Mutational analysis of a nanobody modelled against an ArnR1-like winged helix-turn-helix protein

The target is an ArnR1-like winged helix-turn-helix domain-containing protein from Candidatus Marsarchaeota group 2, and its sequence, possibly a single domain of that protein, is: MERQRFDFLNLSVRGLVVLLMTKKKGYICTQDVRKLYSLHKRSKRSAGFLVNMVENGHLKRVARDRYVLTPKAELAIDLLMKRLQLLTQQEIDGKVPQMVTV

The starting binder is a nanobody (VHH) of 114 residues: QVQLVESGGGLVQVGGSLRLSCVVSGSVSSMPLMGWYRQAPGKRREMVADIYDGGQADYAGSVKGRFTISRDNAKKTSYLQMNNVKPEDTGVYYCRLVSSRDYWGQGTQVTVSS

Modelled complex:
Amino acid sequence: MERQRFDFLNLSVRGLVVLLMTKKKGYICTQDVRKLYSLHKRSKRSAGFLVNMVENGHLKRVARDRYVLTPKAELAIDLLMKRLQLLTQQEIDGKVPQMVTV
Amino acid sequence: QVQLVESGGGLVQVGGSLRLSCVVSGSVSSMPLMGWYRQAPGKRREMVADIYDGGQADYAGSVKGRFTISRDNAKKTSYLQMNNVKPEDTGVYYCRLVSSRDYWGQGTQVTVSS
């Protein structure tokens, strides 16, 4: 059985930013989404956004207005960050090292 | 297999202090939320405090200012410092871990005496 990869290509930029903020903060709530995207008059769109993220398997609601990363999303973000570090360390002329440098 | 073991419960006088501990054993993929709940006889289990991996905490209104939750990620442990306890704080205290699944401890009795 092949392992399921997290599909970042189906994730909006706004969704990715929310996941990264959740990783850093430990949770996210509707106020965070409103602040992040400068929502000042219409507060209800932030809740719908987070519910959609839960339905797509990116977040898990753990309490009233408290959302955390699913284990799958957390692992995927960690792997993405490690790949970006490897790629940005720049290949030595002609070849890329096969090890992750941390 | 994941197990949560509470300790530190017992008898405490009104106005006194008690510190509860919960140790997570076994392999977990992540610990985004650790918490403490309590249940008095004949009542529903209620949230007391939650602490997120980033260190931010939420409290039930009845314990705010008196109880403090903290966590030590290296020891996979959460703590509940109970200060200025009241008779209403009597009950069985359960620790909770939210990970790939929800995990609960077996509970530790706290009894507040006058």
């Amino acid at each position: 059985m092949e392992r399921q990869r997290f599909d970042f290509l189906n994730l909006s930029v706004r969704g990715l930013v929310v996941l990264l903020m959740t990783k850093k903060k430990g949770y996210i709530c509707t106020q965070d989404v409103r602040k992040l995207y400068s929502l000042h008059k219409r507060s209800k769109r932030s809740a719908g956004f987070l519910v959609n993220m839960v339905e797509n398997g990116h977040l898990k609601r753990v309490a009233r207005d408290r959302y955390v990363l699913t284990p799958k999303a957390e692992l995927a973000i960690d792997l993405l960050m490690k790949r970006l570090q490897l790629l940005t360390q720049q290949e030595i002329d002609g070849k890329v090292p096969q090890m992750v440098t941390v | 297999q994941v197990q949560l073991v509470e300790s530190g419960g017992g008898l405490v006088q009104v106005g006194g202090s008690l510190r509860l501990s919960c140790v997570v054993s076994g392999s977990v993929s992540s610990m985004p939320l650790m918490g403490w709940y309590r249940q008095a006889p004949g009542k529903r289990r209620e949230m007391v405090a939650d602490i997120y991996d980033g260190g931010q905490a939420d409290y039930a209104g009845s314990v705010k200012g008196r109880f403090t939750i903290s966590r030590d990620n290296a020891k996979k442990t959460s703590y509940l410092q109970m200060n200025n306890v009241k008779p209403e704080d009597t009950g069985v205290y359960y620790c909770r871990l939210v990970s790939s699944r929800d995990y609960w401890g077996q509970g530790t009795q706290v009894t507040v005496s006058s």

Residues are numbered sequentially along each chain, not by an antibody scheme. All structures and outcomes described here are computed from a structural model and, though plausible, have not been checked by experiment.

The site comprises the target's strand residues Lys60, Val62, Ala63, Arg66, Val68 and Leu69, its loop residues Gly26, Tyr27 and Thr70, and its helical residues Lys24, Lys25, Pro71 and Glu74. In CDR1 of the starting binder, Pro32 rests on target Val68 and Leu33 on target Val62. In CDR2, Tyr52 lies against target Tyr27, Arg66 and Val68, Asp53 is near target Glu74, Gln56 meets target Tyr27, and Asp58 forms a salt bridge with target Arg66. CDR3 engages target Lys60 through packing by Val98 and a salt bridge from Asp102. Each step mutates the current lead, the best design up to that point.

Variant D53S is predicted to be affinity-enhancing. In CDR2, the binder's aspartate holds a negative charge near target Glu74, whereas the neutral serine only grazes target Gly26. Since serine adds so little contact, the gain probably comes from relieving repulsion. This variant becomes the current lead.

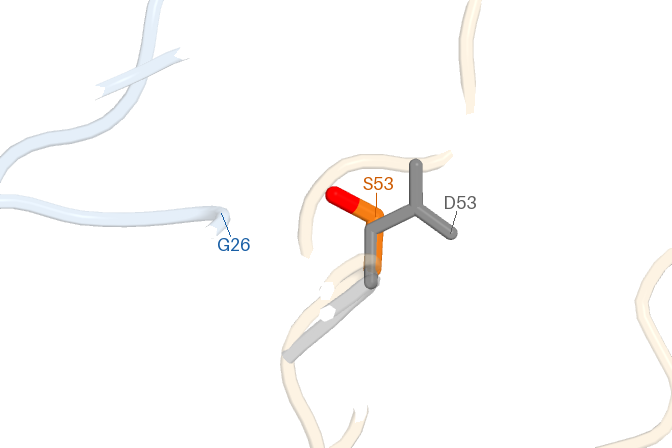
The D53S mutation beside target Gly26, with the old side chain in gray, the new one in orange and the target in blue, as in all the close-ups. The close-ups each come from a single predicted structure, whose polar contacts are dashed; the discussion ignores those that don't recur across predictions.

Carrying S53Y, the binder is expected to attach to the target less firmly. The tyrosine makes only the marginal contact with target Gly26 that serine already makes, so its ring seems to add bulk without useful packing. A new hydrogen bond from binder Ser30 to target Glu74 does not make up the difference, and Ser53 stays.

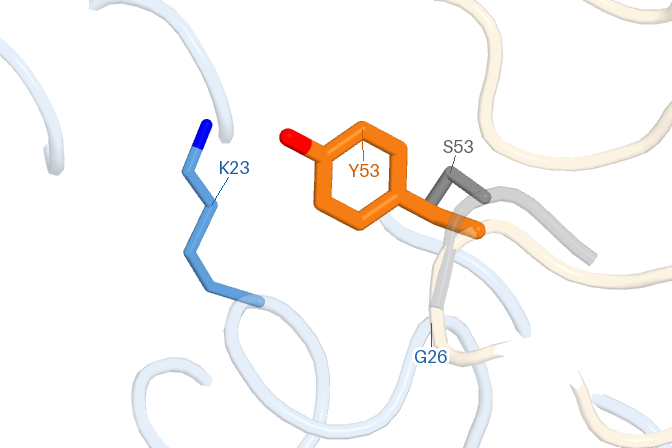
The S53Y mutation with target Lys23 and Gly26.

Predicted binding with G54R worsens sharply. Gly54 of CDR2 lies lightly against target Lys24, Lys25 and Gly26, and with arginine in its place the binder can no longer be positioned reliably. A long cationic side chain may be hard to accommodate beside these lysines, and the loop may also need the backbone freedom of glycine. The mutation is dropped.

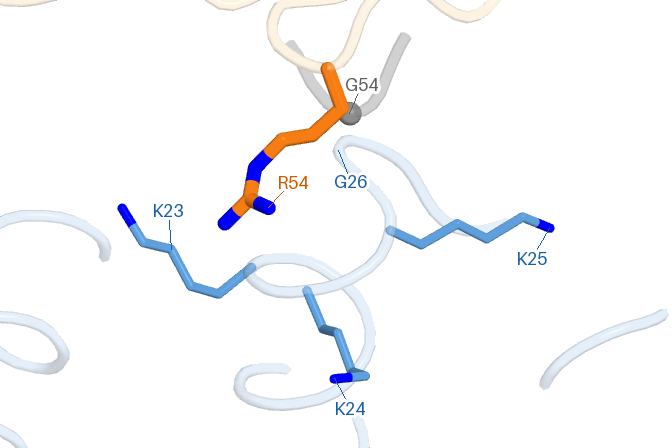
The G54R mutation with target Lys23, Lys24, Lys25 and Gly26.

As I read the prediction, Y52S is a large loss for binding. The binder's Tyr52 spans target Tyr27, Arg66 and Val68, all suitable partners for a broad aromatic ring. Serine is too short to cover that surface, and the variant has no dependable bound arrangement. The tyrosine, which is kept, therefore appears to anchor the interface.

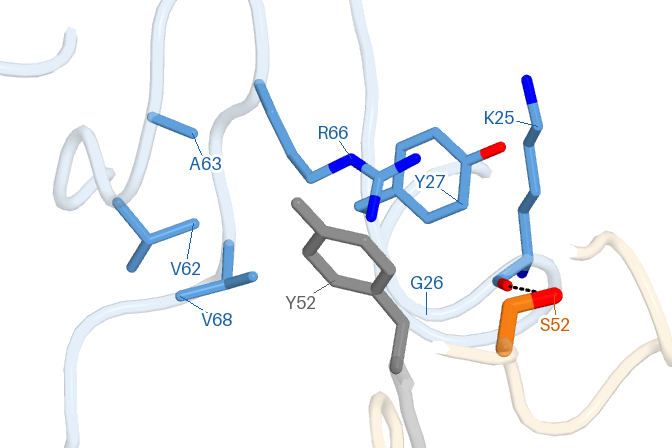
The Y52S mutation among target residues including Tyr27, Arg66 and Val68.

Computed affinity following Y52D/Q56Y, with the current lead as reference, decreases greatly. In the lead, binder Gln56 lies against target Lys25 and Tyr27 and hydrogen-bonds to the latter, so both mutations disturb the CDR2 contacts around Tyr27. No credible complex emerges. Trading the ring of binder Tyr52 for a short carboxylate could be damaging enough, but the two effects cannot be separated, and neither mutation is retained.

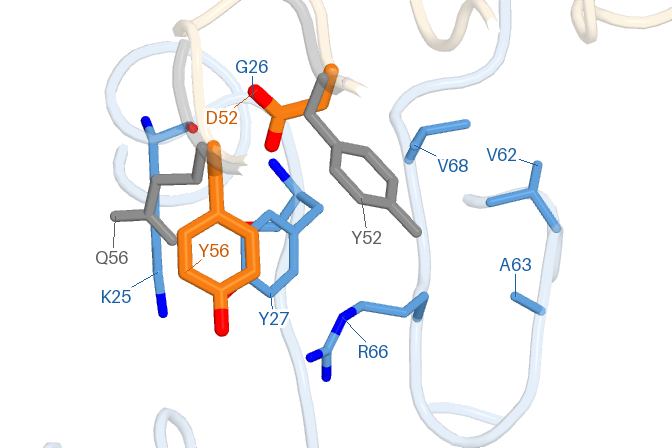
The Y52D/Q56Y variant laid onto the earlier design's pose, with target residues including Lys25, Tyr27, Arg66 and Val68.

The model suggests that S30L/G54Q leaves affinity lower than before. In CDR1, Ser30 only brushes target Pro71 and Glu74, while leucine packs against both and reaches target Leu75. In CDR2, Gln54 presses on target Lys24, Lys25 and Gly26, which glycine merely skims. The binder also shifts on the target, so the added contact may come at the expense of the original fit. The lead is unchanged.

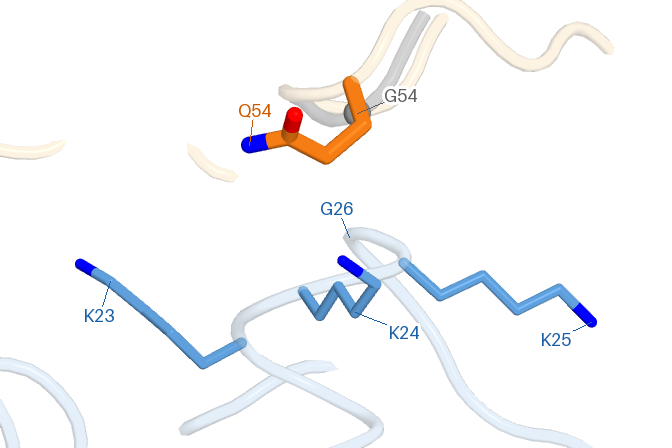
The G54Q mutation with target Lys23, Lys24, Lys25 and Gly26.

Variant S29R/L33D is predicted to be strongly affinity-lowering. In CDR1 of the lead, Ser29 just reaches target Pro71 and Leu33 makes a hydrophobic contact with target Val62; the variant cannot be placed with confidence. Putting a carboxylate against valine, where it would shed water without gaining a polar partner, is a plausible cause, although the arginine may contribute. Both mutations are discarded.

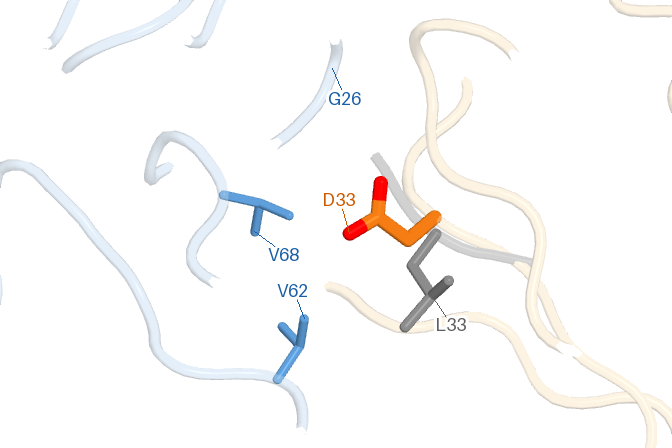
The L33D mutation, with the variant laid onto the earlier design's pose, beside target Gly26, Val62 and Val68.

Carrying R101D, the binder is expected to attach with about equal firmness. Reversing this CDR3 charge near target Lys60 might seem helpful, but arginine and aspartate alike make only glancing contact with the lysine, and no salt bridge forms. The lead keeps its arginine.

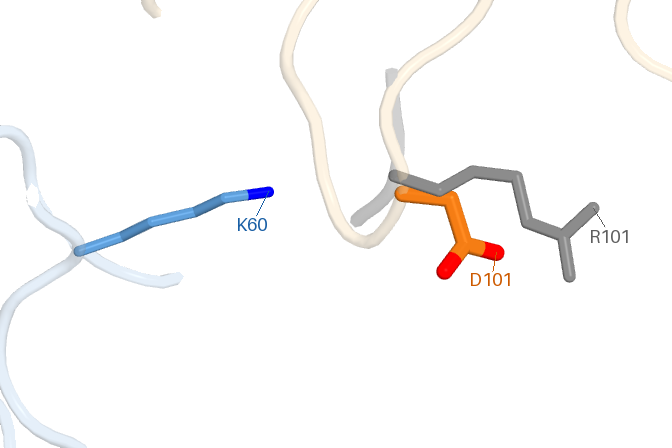
The R101D mutation with target Lys60.

Modelled binding with P32R holds roughly steady. The arginine in CDR1 preserves the proline's contact with target Val68, and adds packing against Pro71, a hydrogen bond to the Leu69 backbone and a salt bridge with Glu74. Binder Arg96 also gains a hydrogen bond to the backbone of target Val62. These contacts do not explain the unchanged outcome, though the cost of ordering and desolvating arginine may offset them. The proline is retained.

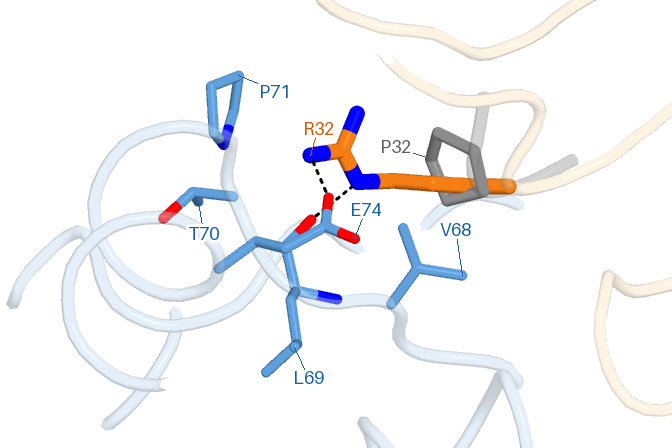
The P32R mutation with target Val68, Leu69, Thr70, Pro71 and Glu74.

I take Y52V/S100F to be a large predicted loss for binding. Valine is hydrophobic but lacks the reach of binder Tyr52 across target Tyr27, Arg66 and Val68, while phenylalanine adds bulk in CDR3 where Ser100 lightly meets target Lys60 and Pro71. The variant finds no convincing placement and is set aside. The result resembles that of Y52S, although S100F may share responsibility.

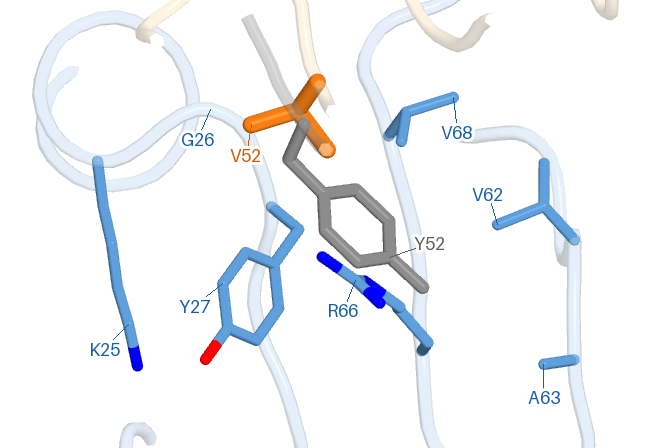
The Y52V mutation among target residues including Tyr27, Val62, Arg66 and Val68.

Relative to the current lead, predicted affinity following P32V/Y52W falls steeply. Both original binder residues contact target Val68, and after their replacement the binding geometry is uncertain. Tryptophan remains aromatic but may be too large for the tyrosine's place, and valine removes the constraint that proline puts on CDR1. Either could account for the loss, and neither is adopted.

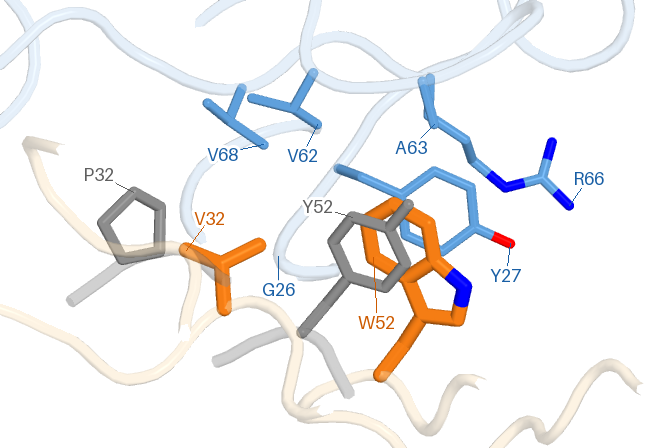
The P32V/Y52W mutations among target residues including Tyr27, Val62, Arg66 and Val68.

The model suggests that Y52F/G54H leaves affinity far lower than before. Phenylalanine keeps the ring that meets target Tyr27, Arg66 and Val68 and loses only the hydroxyl, yet no reliable complex results. Given the earlier losses whenever binder Gly54 is replaced, a histidine beside target Lys24, Lys25 and Gly26 is a reasonable suspect, but a role for the hydroxyl cannot be excluded. The lead stands.

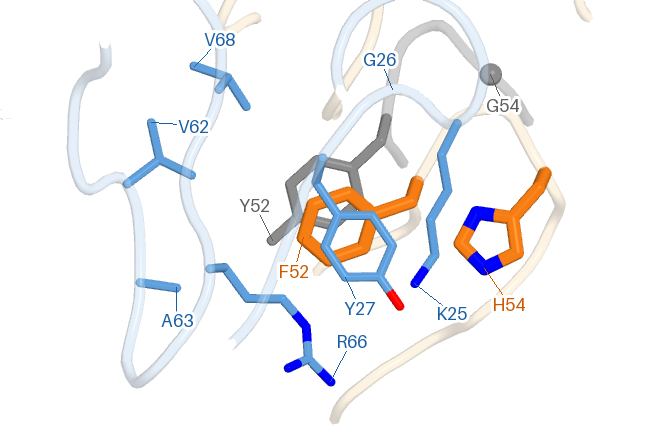
The Y52F/G54H mutations among target residues including Lys25, Gly26, Tyr27, Arg66 and Val68.

Variant G54W is computed to be strongly affinity-lowering. The binder's glycine skims target Lys24, Lys25 and Gly26, and tryptophan there leaves no well-defined binding mode. Because tryptophan is uncharged, repulsion cannot be the general explanation at this position. Limited room or a need for glycine's backbone geometry fits all the replacements better, and glycine stays.

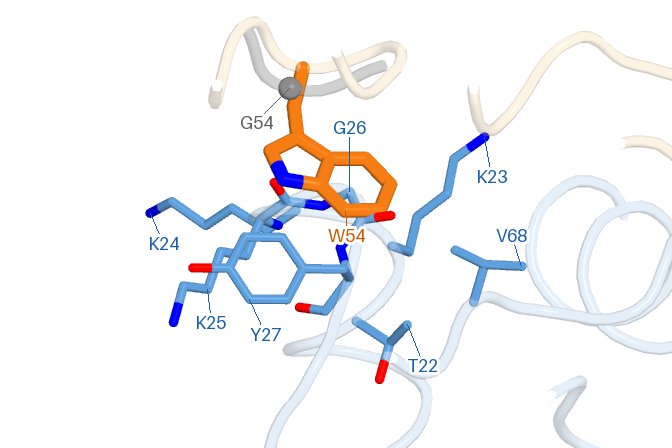
The G54W variant laid onto the earlier design's pose, with target residues including Lys24, Lys25, Gly26 and Tyr27.

Carrying S53R/Q56D, the binder is predicted to attach about as firmly as the current lead. Binder Arg53 gains a salt bridge with target Glu74 but also approaches the positive charge of target Lys23, and these effects may cancel. Binder Asp56 keeps the glutamine's packing and hydrogen bond with target Tyr27 while losing its contact with target Lys25. The pair is not taken forward.

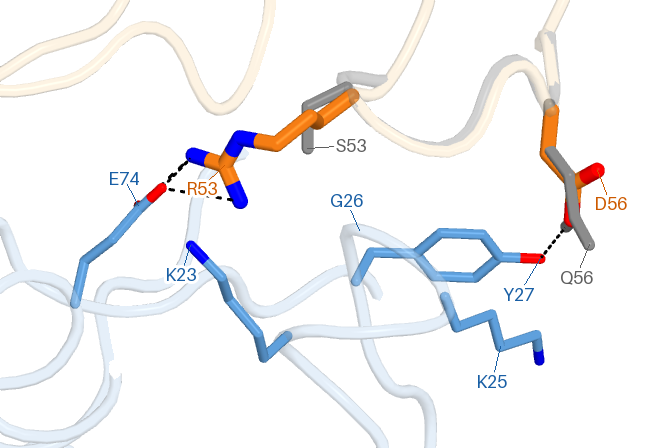
The S53R/Q56D mutations with target Lys23, Lys25, Gly26, Tyr27 and Glu74.

Predicted binding with S30N improves. Where the CDR1 serine makes only faint contact with target Pro71 and Glu74, asparagine lies against Pro71 and hydrogen-bonds to both Glu74 and the backbone of target Leu69. The neighbouring binder Ser29 also settles against Pro71. The amide seems to have the reach that serine lacks and the polarity that leucine lacks. S30N joins D53S in the current lead.

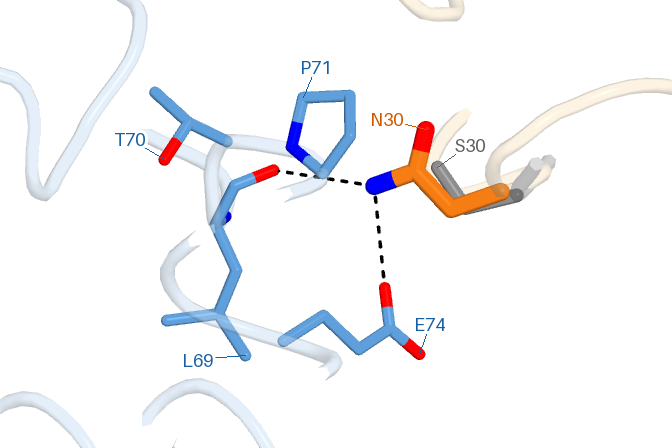
The S30N mutation with target Leu69, Thr70, Pro71 and Glu74.

On my reading of the model, Q56D/R101Y is a gain for binding. In CDR2, aspartate rests against target Tyr27 as glutamine does. In CDR3, tyrosine has no persistent contact with the target, where arginine grazes target Lys60. The contacts thus do not explain the gain. Both mutations make the binder more negative, which might suit a site rich in basic residues, but R101D does so too without benefit. Neither mutation can be credited alone, and both are carried forward.

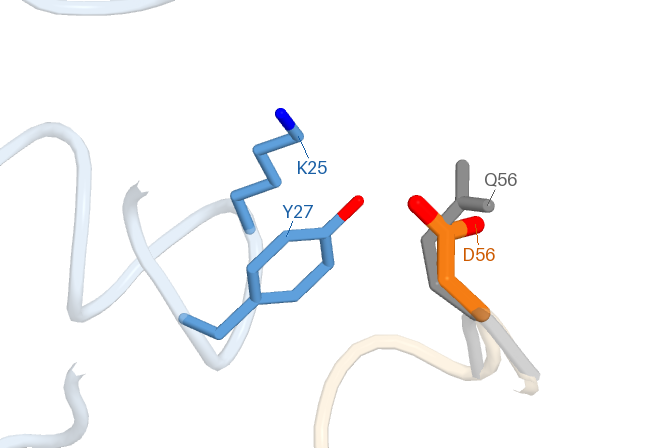
The Q56D mutation with target Lys25 and Tyr27.

The best design overall is S30N/D53S/Q56D/R101Y, which is predicted to bind far better than the starting nanobody, with moderate confidence in its modelled interface. Its sequence is: QVQLVESGGGLVQVGGSLRLSCVVSGSVSNMPLMGWYRQAPGKRREMVADIYSGGDADYAGSVKGRFTISRDNAKKTSYLQMNNVKPEDTGVYYCRLVSSYDYWGQGTQVTVSS

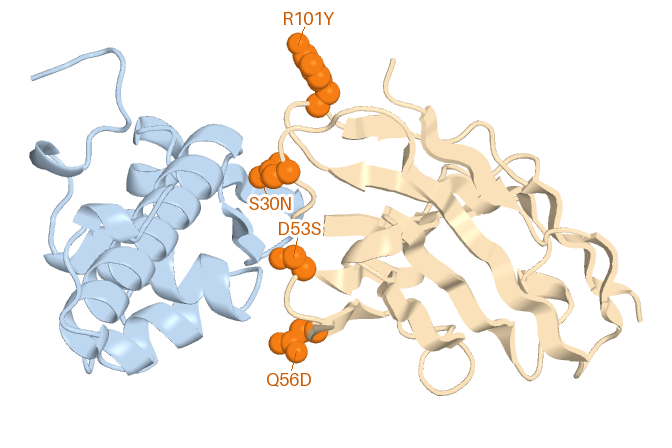
The whole final complex, with the target in pale blue, the binder in pale orange and the side chains that differ from the start as orange spheres.

The predictions favor a binder built around Tyr52, whose ring covers target Gly26, Tyr27, Arg66 and Val68. Nonpolar binder residues support it along the strands, with Pro32 on target Val68, Leu33 on target Val62, and Val98 on target Lys60 and Val62. The binder's acidic Asp58 and Asp102 pair with target Arg66 and Lys60, respectively, although these two and Val98 are untested by mutation. At binder position 30 the preference is for an asparagine that hydrogen-bonds to target Leu69 and Glu74, at position 53 for a small neutral residue, and at position 54 for glycine. Binder Asp56 and Tyr101 are favored as a pair, for reasons that remain unclear.

The predictions argue against removing the binder's ring at position 52, placing an acid or a bulky aromatic at position 53, adding a large side chain at position 54 and, less certainly, putting a charge at position 33. Additional contacts alone do not ensure higher predicted affinity for this target, which seems to reward a preserved core with modest adjustments of charge and hydrogen bonding around it.